The starting design is a 122-residue nanobody modelled against ribonuclease 3, an RNA-cleaving enzyme, from a bacterium of the candidate phyla. Every structure and outcome here reflects how a predictive model sees the interface, and none comes from an experiment.

Target sequence: MRPASRTSRWRCRTPSDSAAPTPPSPSKSIERSFVAVDPARLAELQQRLAYRFRDADLLARALTHSSYANEHPLLDHNEALAFVGDAALSLVVAERLCADDPAAPVGVLTPRRAELVSGAALARWATALDVGGLVRLGRGEAATGGATRESILATTLEALLGAMYVEAGLDPVRRAVAHLASW

Starting nanobody: QVQLQESGGGLVQAGGSLRLSCAASGTTIRYRTMGWYRQAPGKEREFVATISLFDGTKYADSVKGRFTISRDNAKNTVYLQMNSLKPEDTAVYYCAVAALPPGGSLRYKVYWGQGTQVTVSS

Residues are numbered sequentially along each chain, not by an antibody scheme. In CDR1, Tyr31 lies against target Asp55, Leu58 and Val166, Arg32 forms a salt bridge with target Asp57, and Thr33 hydrogen-bonds to target Asp76. In CDR2, Leu53 meets the target's Arg61 and Leu81, and Phe54 its Val84 and Val166. CDR3 reaches target Phe34, Val37, Leu74, Leu75 and Arg136, while the framework rests on target Pro23, Pro24 and Leu74. This design is the first running best.

## Mutant 1

L53I, F54L and Y108E together score far below the starting design. Ile53 loses target Leu81, and Leu54 leaves the two target valines for Ala80. Glu108 gains a salt bridge with target Arg136 but sits near the like-charged Asp57. Lost hydrophobic packing and repulsion could both contribute.

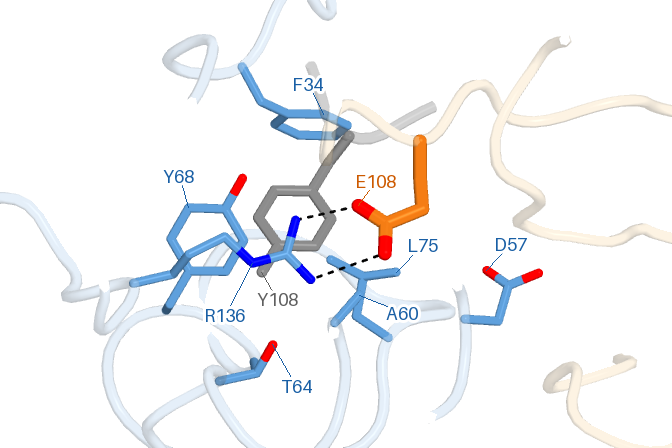
Y108E near target Asp57, Leu75 and Arg136, with the old side chain gray, the new one orange and target residues blue. Dashes in these pictures mark polar contacts in a single prediction; some don't hold up in repeat predictions, and the text doesn't count them.

## Mutant 2

T27R is predicted to be tolerated, with no real gain. Thr27 only grazes target Asp57, whereas arginine forms a salt bridge with it. A further charge pair there seems to add little, and the substitution is not kept.

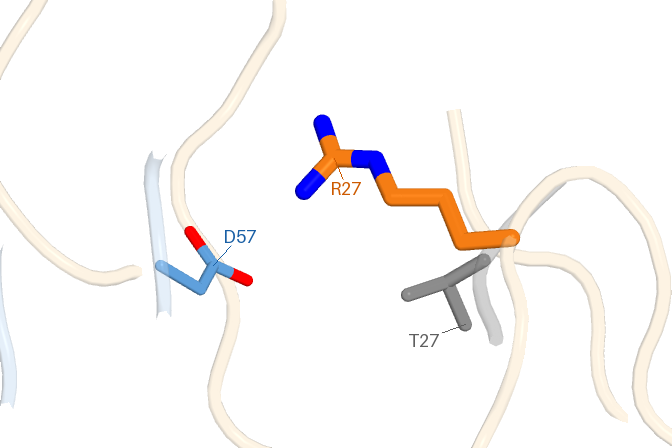
T27R beside target Asp57, with the old binder overlaid on the new pose.

## Mutant 3

R32G, F54I and A98G are strongly disfavored by the calculation. No reliable binding mode emerges, so new contacts cannot be read. The original side chains engaged target Asp57, the two valines, and Leu74 and Leu75, so three footholds are altered at once.

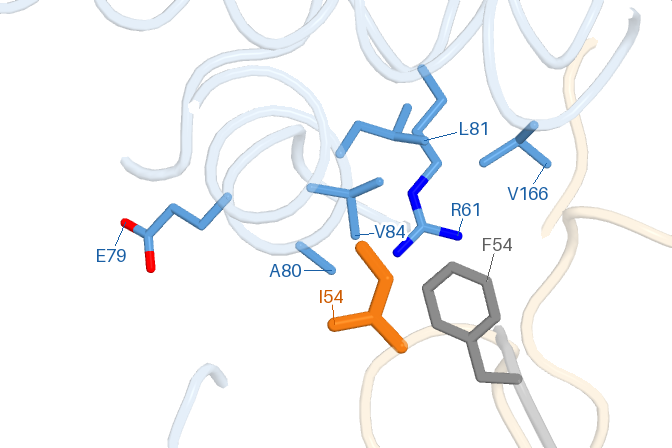
F54I near target Leu81, Val84 and Val166, with the mutant placed on the earlier pose.

## Mutant 4

Y31W, T33K, V97G and G104I underperform in silico. Trp31 keeps the tyrosine's contacts and adds target Glu167, Ile104 reaches target Pro39, and position 97 stays marginal. Lys33 lies against target Asp76 without the threonine's hydrogen bonds, a plausible cost despite its complementary charge.

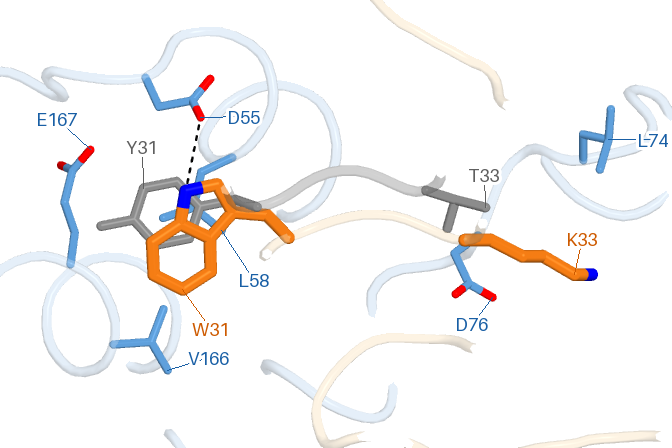
Y31W and T33K with target Asp55, Leu58, Asp76, Val166 and Glu167.

## Mutant 5

G35N, L100F, P101T and Y108L score level with the running best and are set aside. Phe100 turns a marginal position into one touching target Phe34, Ala60 and Leu75. Leu108 trades the target's Arg32 for its Phe34 and His72, while positions 35 and 101 stay peripheral. The added packing brings no net benefit.

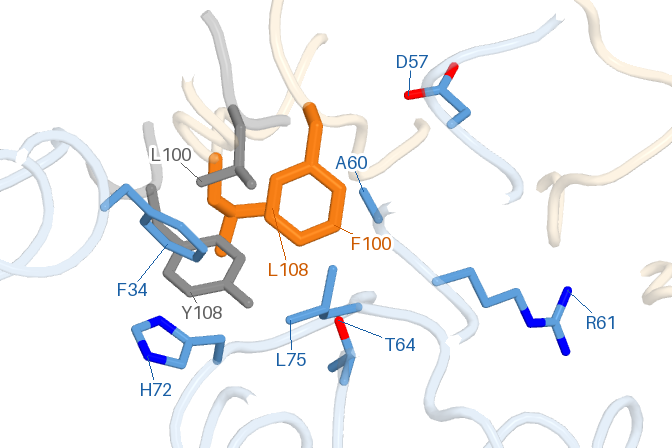
Y108L and L100F among target Phe34, Ala60, His72 and Leu75.

## Mutant 6

R107M is computed to be neutral and is not retained. Methionine lies on target Ser33 and Val35, where arginine lay on Phe34, suggesting that the positive charge is dispensable here.

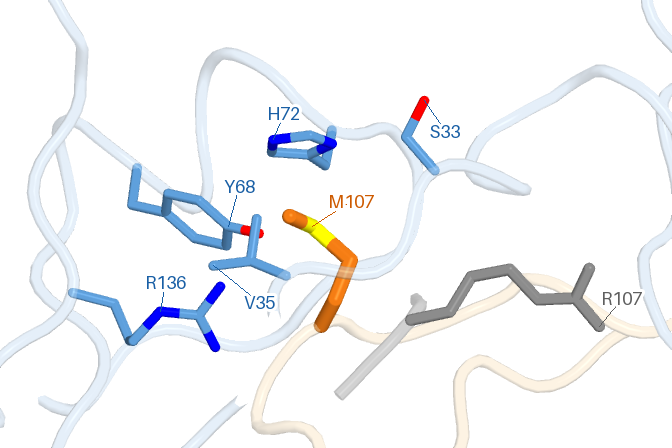
R107M near target Ser33 and Val35, with the old binder superposed on the new pose.

## Mutant 7

Y31D is predicted to be damaging. The backbone hydrogen bond to target Arg61 survives, but packing against Asp55, Leu58 and Val166 disappears. A short, acidic side chain probably cannot cover this partly hydrophobic, partly acidic surface as the ring does.

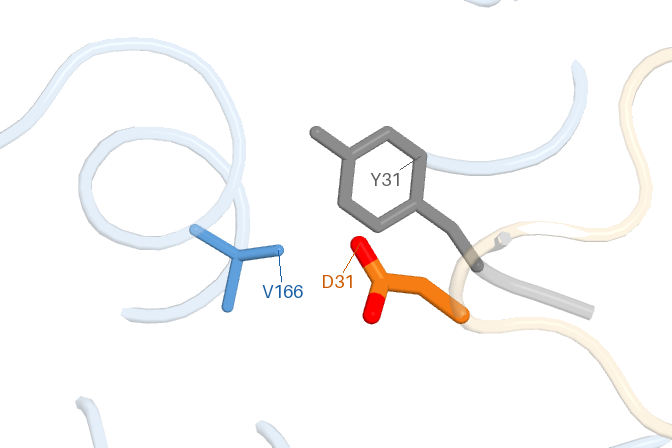
Y31D near target Val166, with the old binder overlaid on the new pose.

## Mutant 8

Y108P scores above the starting design and becomes the running best. Proline keeps target Leu75 and exchanges the target's Arg32 for its Tyr68 as the pose shifts. Its compact ring may fit this nonpolar surface while restraining CDR3.

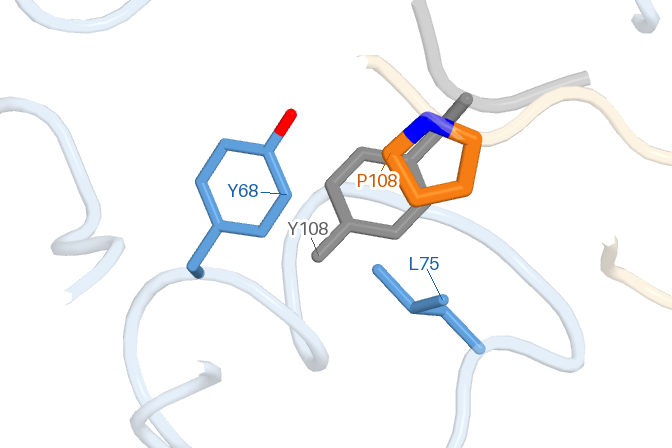
Y108P against target Tyr68 and Leu75, with the old binder superposed on the new pose.

## Mutant 9

L53I, L100M and L106F leave the computed outcome essentially unchanged and are dropped. Ile53 again loses target Leu81. Met100 moves from target Ala56 and Asp57 to Phe34 and Arg136, and Phe106 from target Val37 and Leu42 to Glu31. CDR3 appears to have several comparable arrangements.

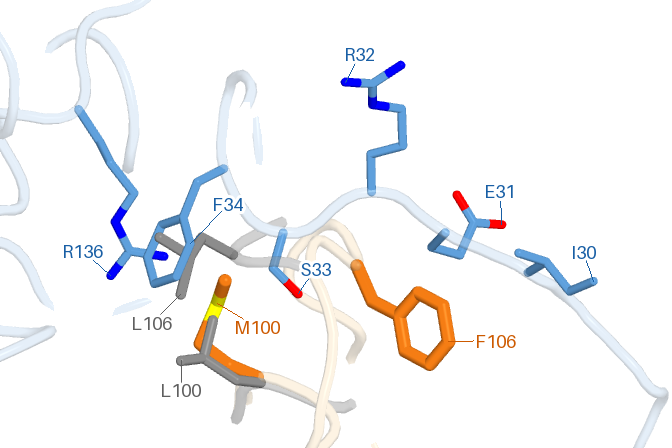
L106F and L100M near target Glu31, Phe34 and Arg136, with the old binder overlaid on the new pose.

## Mutant 10

A99S, S105R and R107G are favored by the calculation and carried forward. The new hydroxyl of Ser99 hydrogen-bonds to target Asp57, which alanine only brushed. Arg105 and Gly107 make little contact. Leu100 leaves target Asp57 for Leu75 and Arg136, and the backbone of Pro101 bonds to that arginine. The gain could come from the serine, the rearranged loop, or both.

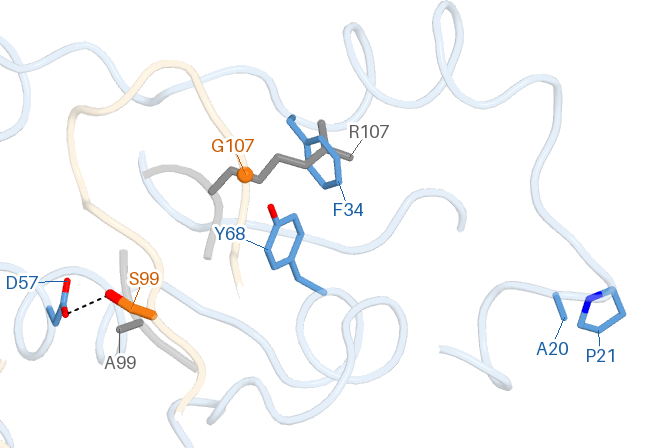
R107G and A99S with target Phe34, Asp57 and Tyr68.

## Mutant 11

G56Q, T57D, P102I and P108L are computed to be highly unfavorable. Binder positions 56 and 57 stay clear of the target. Ile102 adds target Leu59 but lacks the proline's backbone bond to Arg136, and Leu108 loses target Tyr68. Thr33 also loses its backbone bond to target Asp76. Removing two prolines may loosen CDR3.

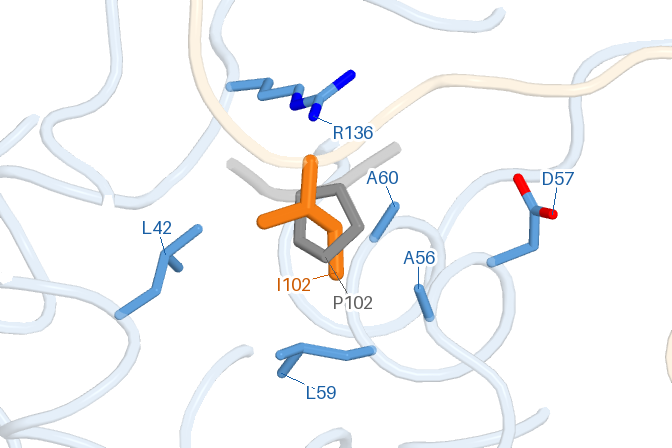
P102I among target Leu42, Ala56, Leu59, Ala60 and Arg136.

## Mutant 12

T28N, G35N, S52K and L106G outperform the running best in silico and replace it. Asn28, Asn35 and Gly106 merely skim target Asp55, Leu74 and Phe34, respectively, and Lys52 has no stable partner. Pro101 even loses its bond to target Arg136. The contacts do not explain the improvement.

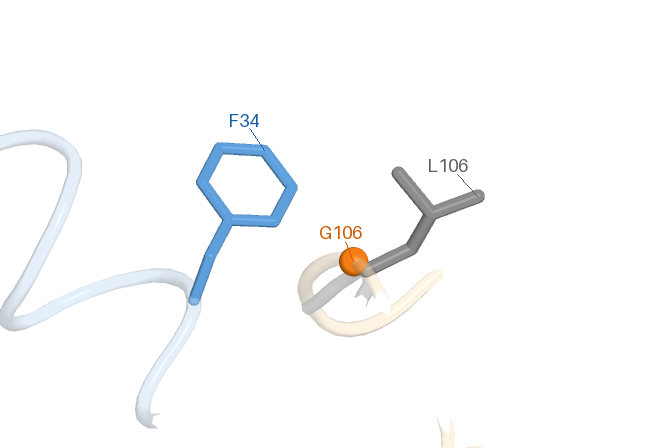
L106G beside target Phe34.

## Mutant 13

N28P, F54L, S99A and G103A score below the running best. Leu54 hardly reaches target Val84 and Val166, which the phenyl ring covered, and Ala99 cannot hydrogen-bond to target Asp57. Positions 28 and 103 are peripheral before and after, so the first two losses are the likelier causes.

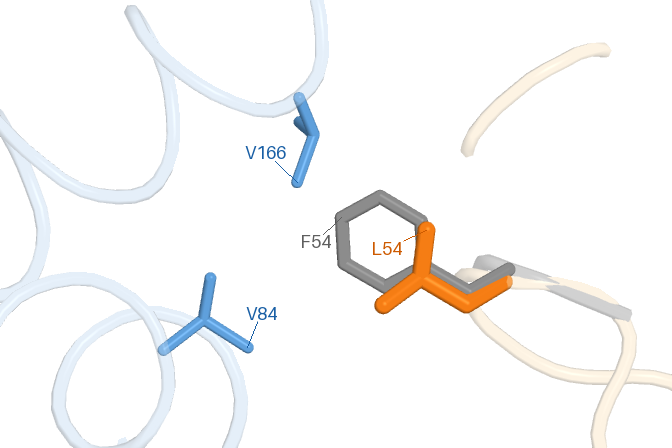
F54L near target Val84 and Val166, with the old binder superposed on the new pose.

## Mutant 14

Y31M, R32N, A98P and P108T are predicted to be severely damaging. Met31 keeps its packing but loses the backbone bond to target Arg61. Asn32 offers one hydrogen bond in place of salt bridges to target Asp55 and Asp57. Pro98 loses target Leu74, and Thr108 gives up target Tyr68 and His72 for Phe34. No single loss can be blamed.

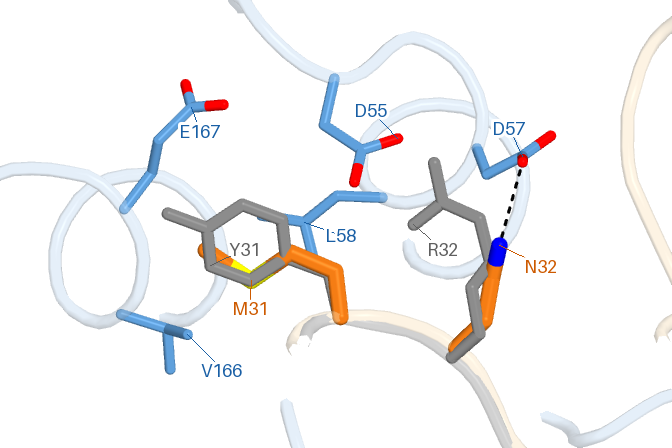
Y31M and R32N with target Asp55, Asp57, Leu58, Val166 and Glu167.

## Mutant 15

R32Y, T33A, A98G and G106L fall far below the running best in the calculation. Tyr32 hydrogen-bonds to target Asp57 but has no charge to pair with it. Ala33 loses both bonds to target Asp76, Gly98 all but releases target Leu74 and Leu75, and position 106 remains marginal. Polar and hydrophobic anchors appear to weaken together.

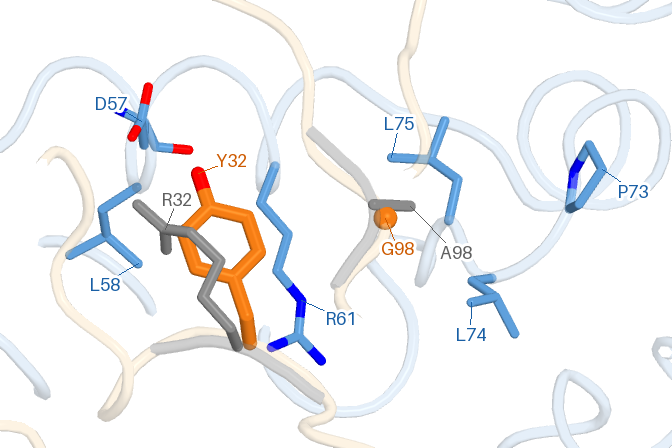
R32Y and A98G near target Asp57, Leu74 and Leu75, with the old binder overlaid on the new pose.

## Mutant 16

R32Y, L53I, P102T and G103L are disfavored by the calculation. Position 32 again loses its salt bridges, and Ile53 misses target Leu81. Thr102 bonds to the backbone of target Ala56 but abandons Leu42 and Ala60, a patch that probably prefers a nonpolar residue. Leu103 reaches target Pro39, while Ser99 loses its bond to target Asp57.

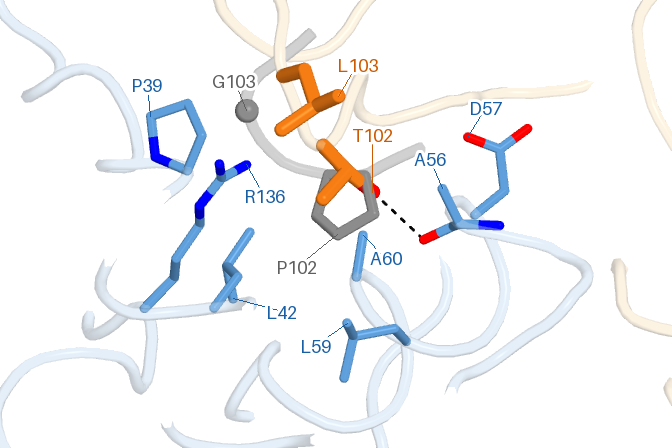
P102T and G103L near target Pro39, Leu42, Ala56 and Ala60.

## Mutant 17

L100Y scores on a par with the running best, which stays in place. Tyrosine keeps target Tyr68 and Leu75, swaps Arg136 for Ala60 and hydrogen-bonds to Thr64. This site seems to accept various large, mostly nonpolar side chains.

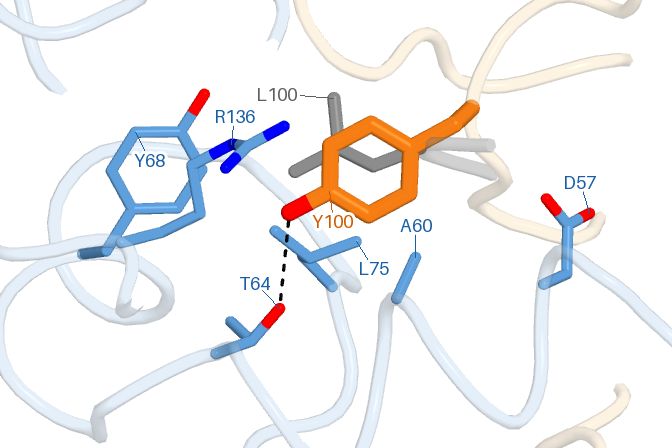
L100Y among target Ala60, Thr64, Tyr68 and Leu75, with the old binder superposed on the new pose.

## Mutant 18

T33P is computed to be unfavorable. Proline still touches target Asp76, but with neither a hydroxyl nor a backbone NH it loses both hydrogen bonds, the probable cause. Leu53 also slips off target Arg61, and a new salt bridge from Lys52 to target Asp76 does not compensate.

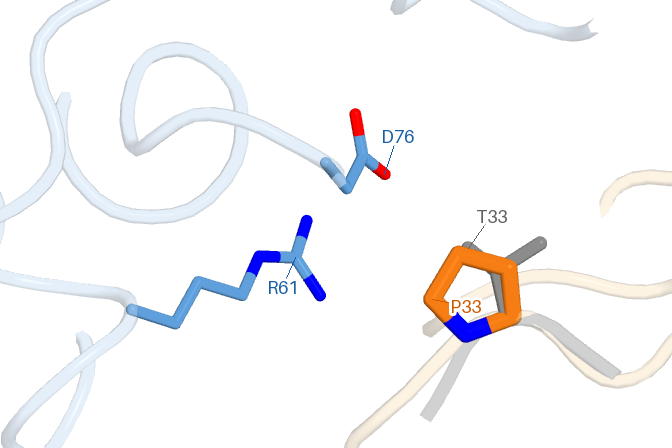
T33P with target Arg61 and Asp76, with the old binder overlaid on the new pose.

## The resulting design

The overall best is mutant 12, which carries T28N, G35N, S52K, A99S, S105R, L106G, R107G and Y108P. It scores far above the starting design, and its interface is predicted with confidence.

Final nanobody: QVQLQESGGGLVQAGGSLRLSCAASGTNIRYRTMNWYRQAPGKEREFVATIKLFDGTKYADSVKGRFTISRDNAKNTVYLQMNSLKPEDTAVYYCAVASLPPGGRGGPKVYWGQGTQVTVSS

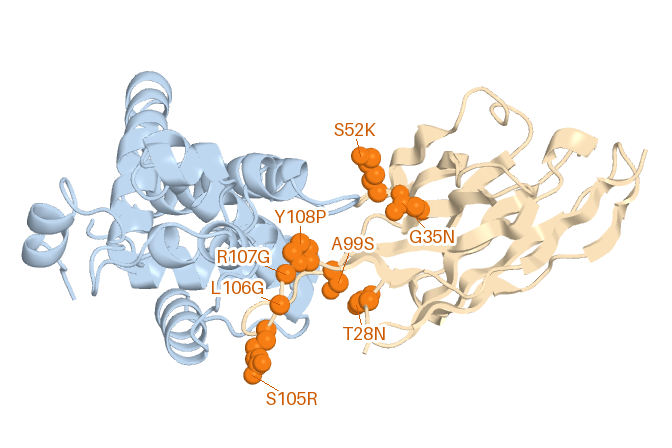
The final complex, with the target pale blue, the binder pale orange and side chains that differ from the start as orange spheres.

The predictions favor a binder that meets this target's aspartates with charge and hydrogen bonds: Arg32 for target Asp55 and Asp57, Thr33 for Asp76, and probably Ser99 for Asp57. They favor aromatic cover from Tyr31 over target Leu58 and Val166, and from Phe54 over target Val84 and Val166. In CDR3 they favor compact nonpolar residues, with Ala98 on target Leu74 and Leu75, Pro102 on target Leu42, Ala56 and Ala60, and Pro108 on target Tyr68, His72 and Leu75. Position 100 takes several bulky hydrophobic residues, and positions 106 and 107 need no side chain.

Single substitutions support positions 31, 33 and 108 most directly, while the other anchors are inferred from combined changes. The calculations argue against an acidic residue at 31 and the loss of hydrogen-bond donors at 33. More tentatively, they disfavor removing the charge at 32, the ring at 54, the methyl at 98 or the prolines at 102 and 108.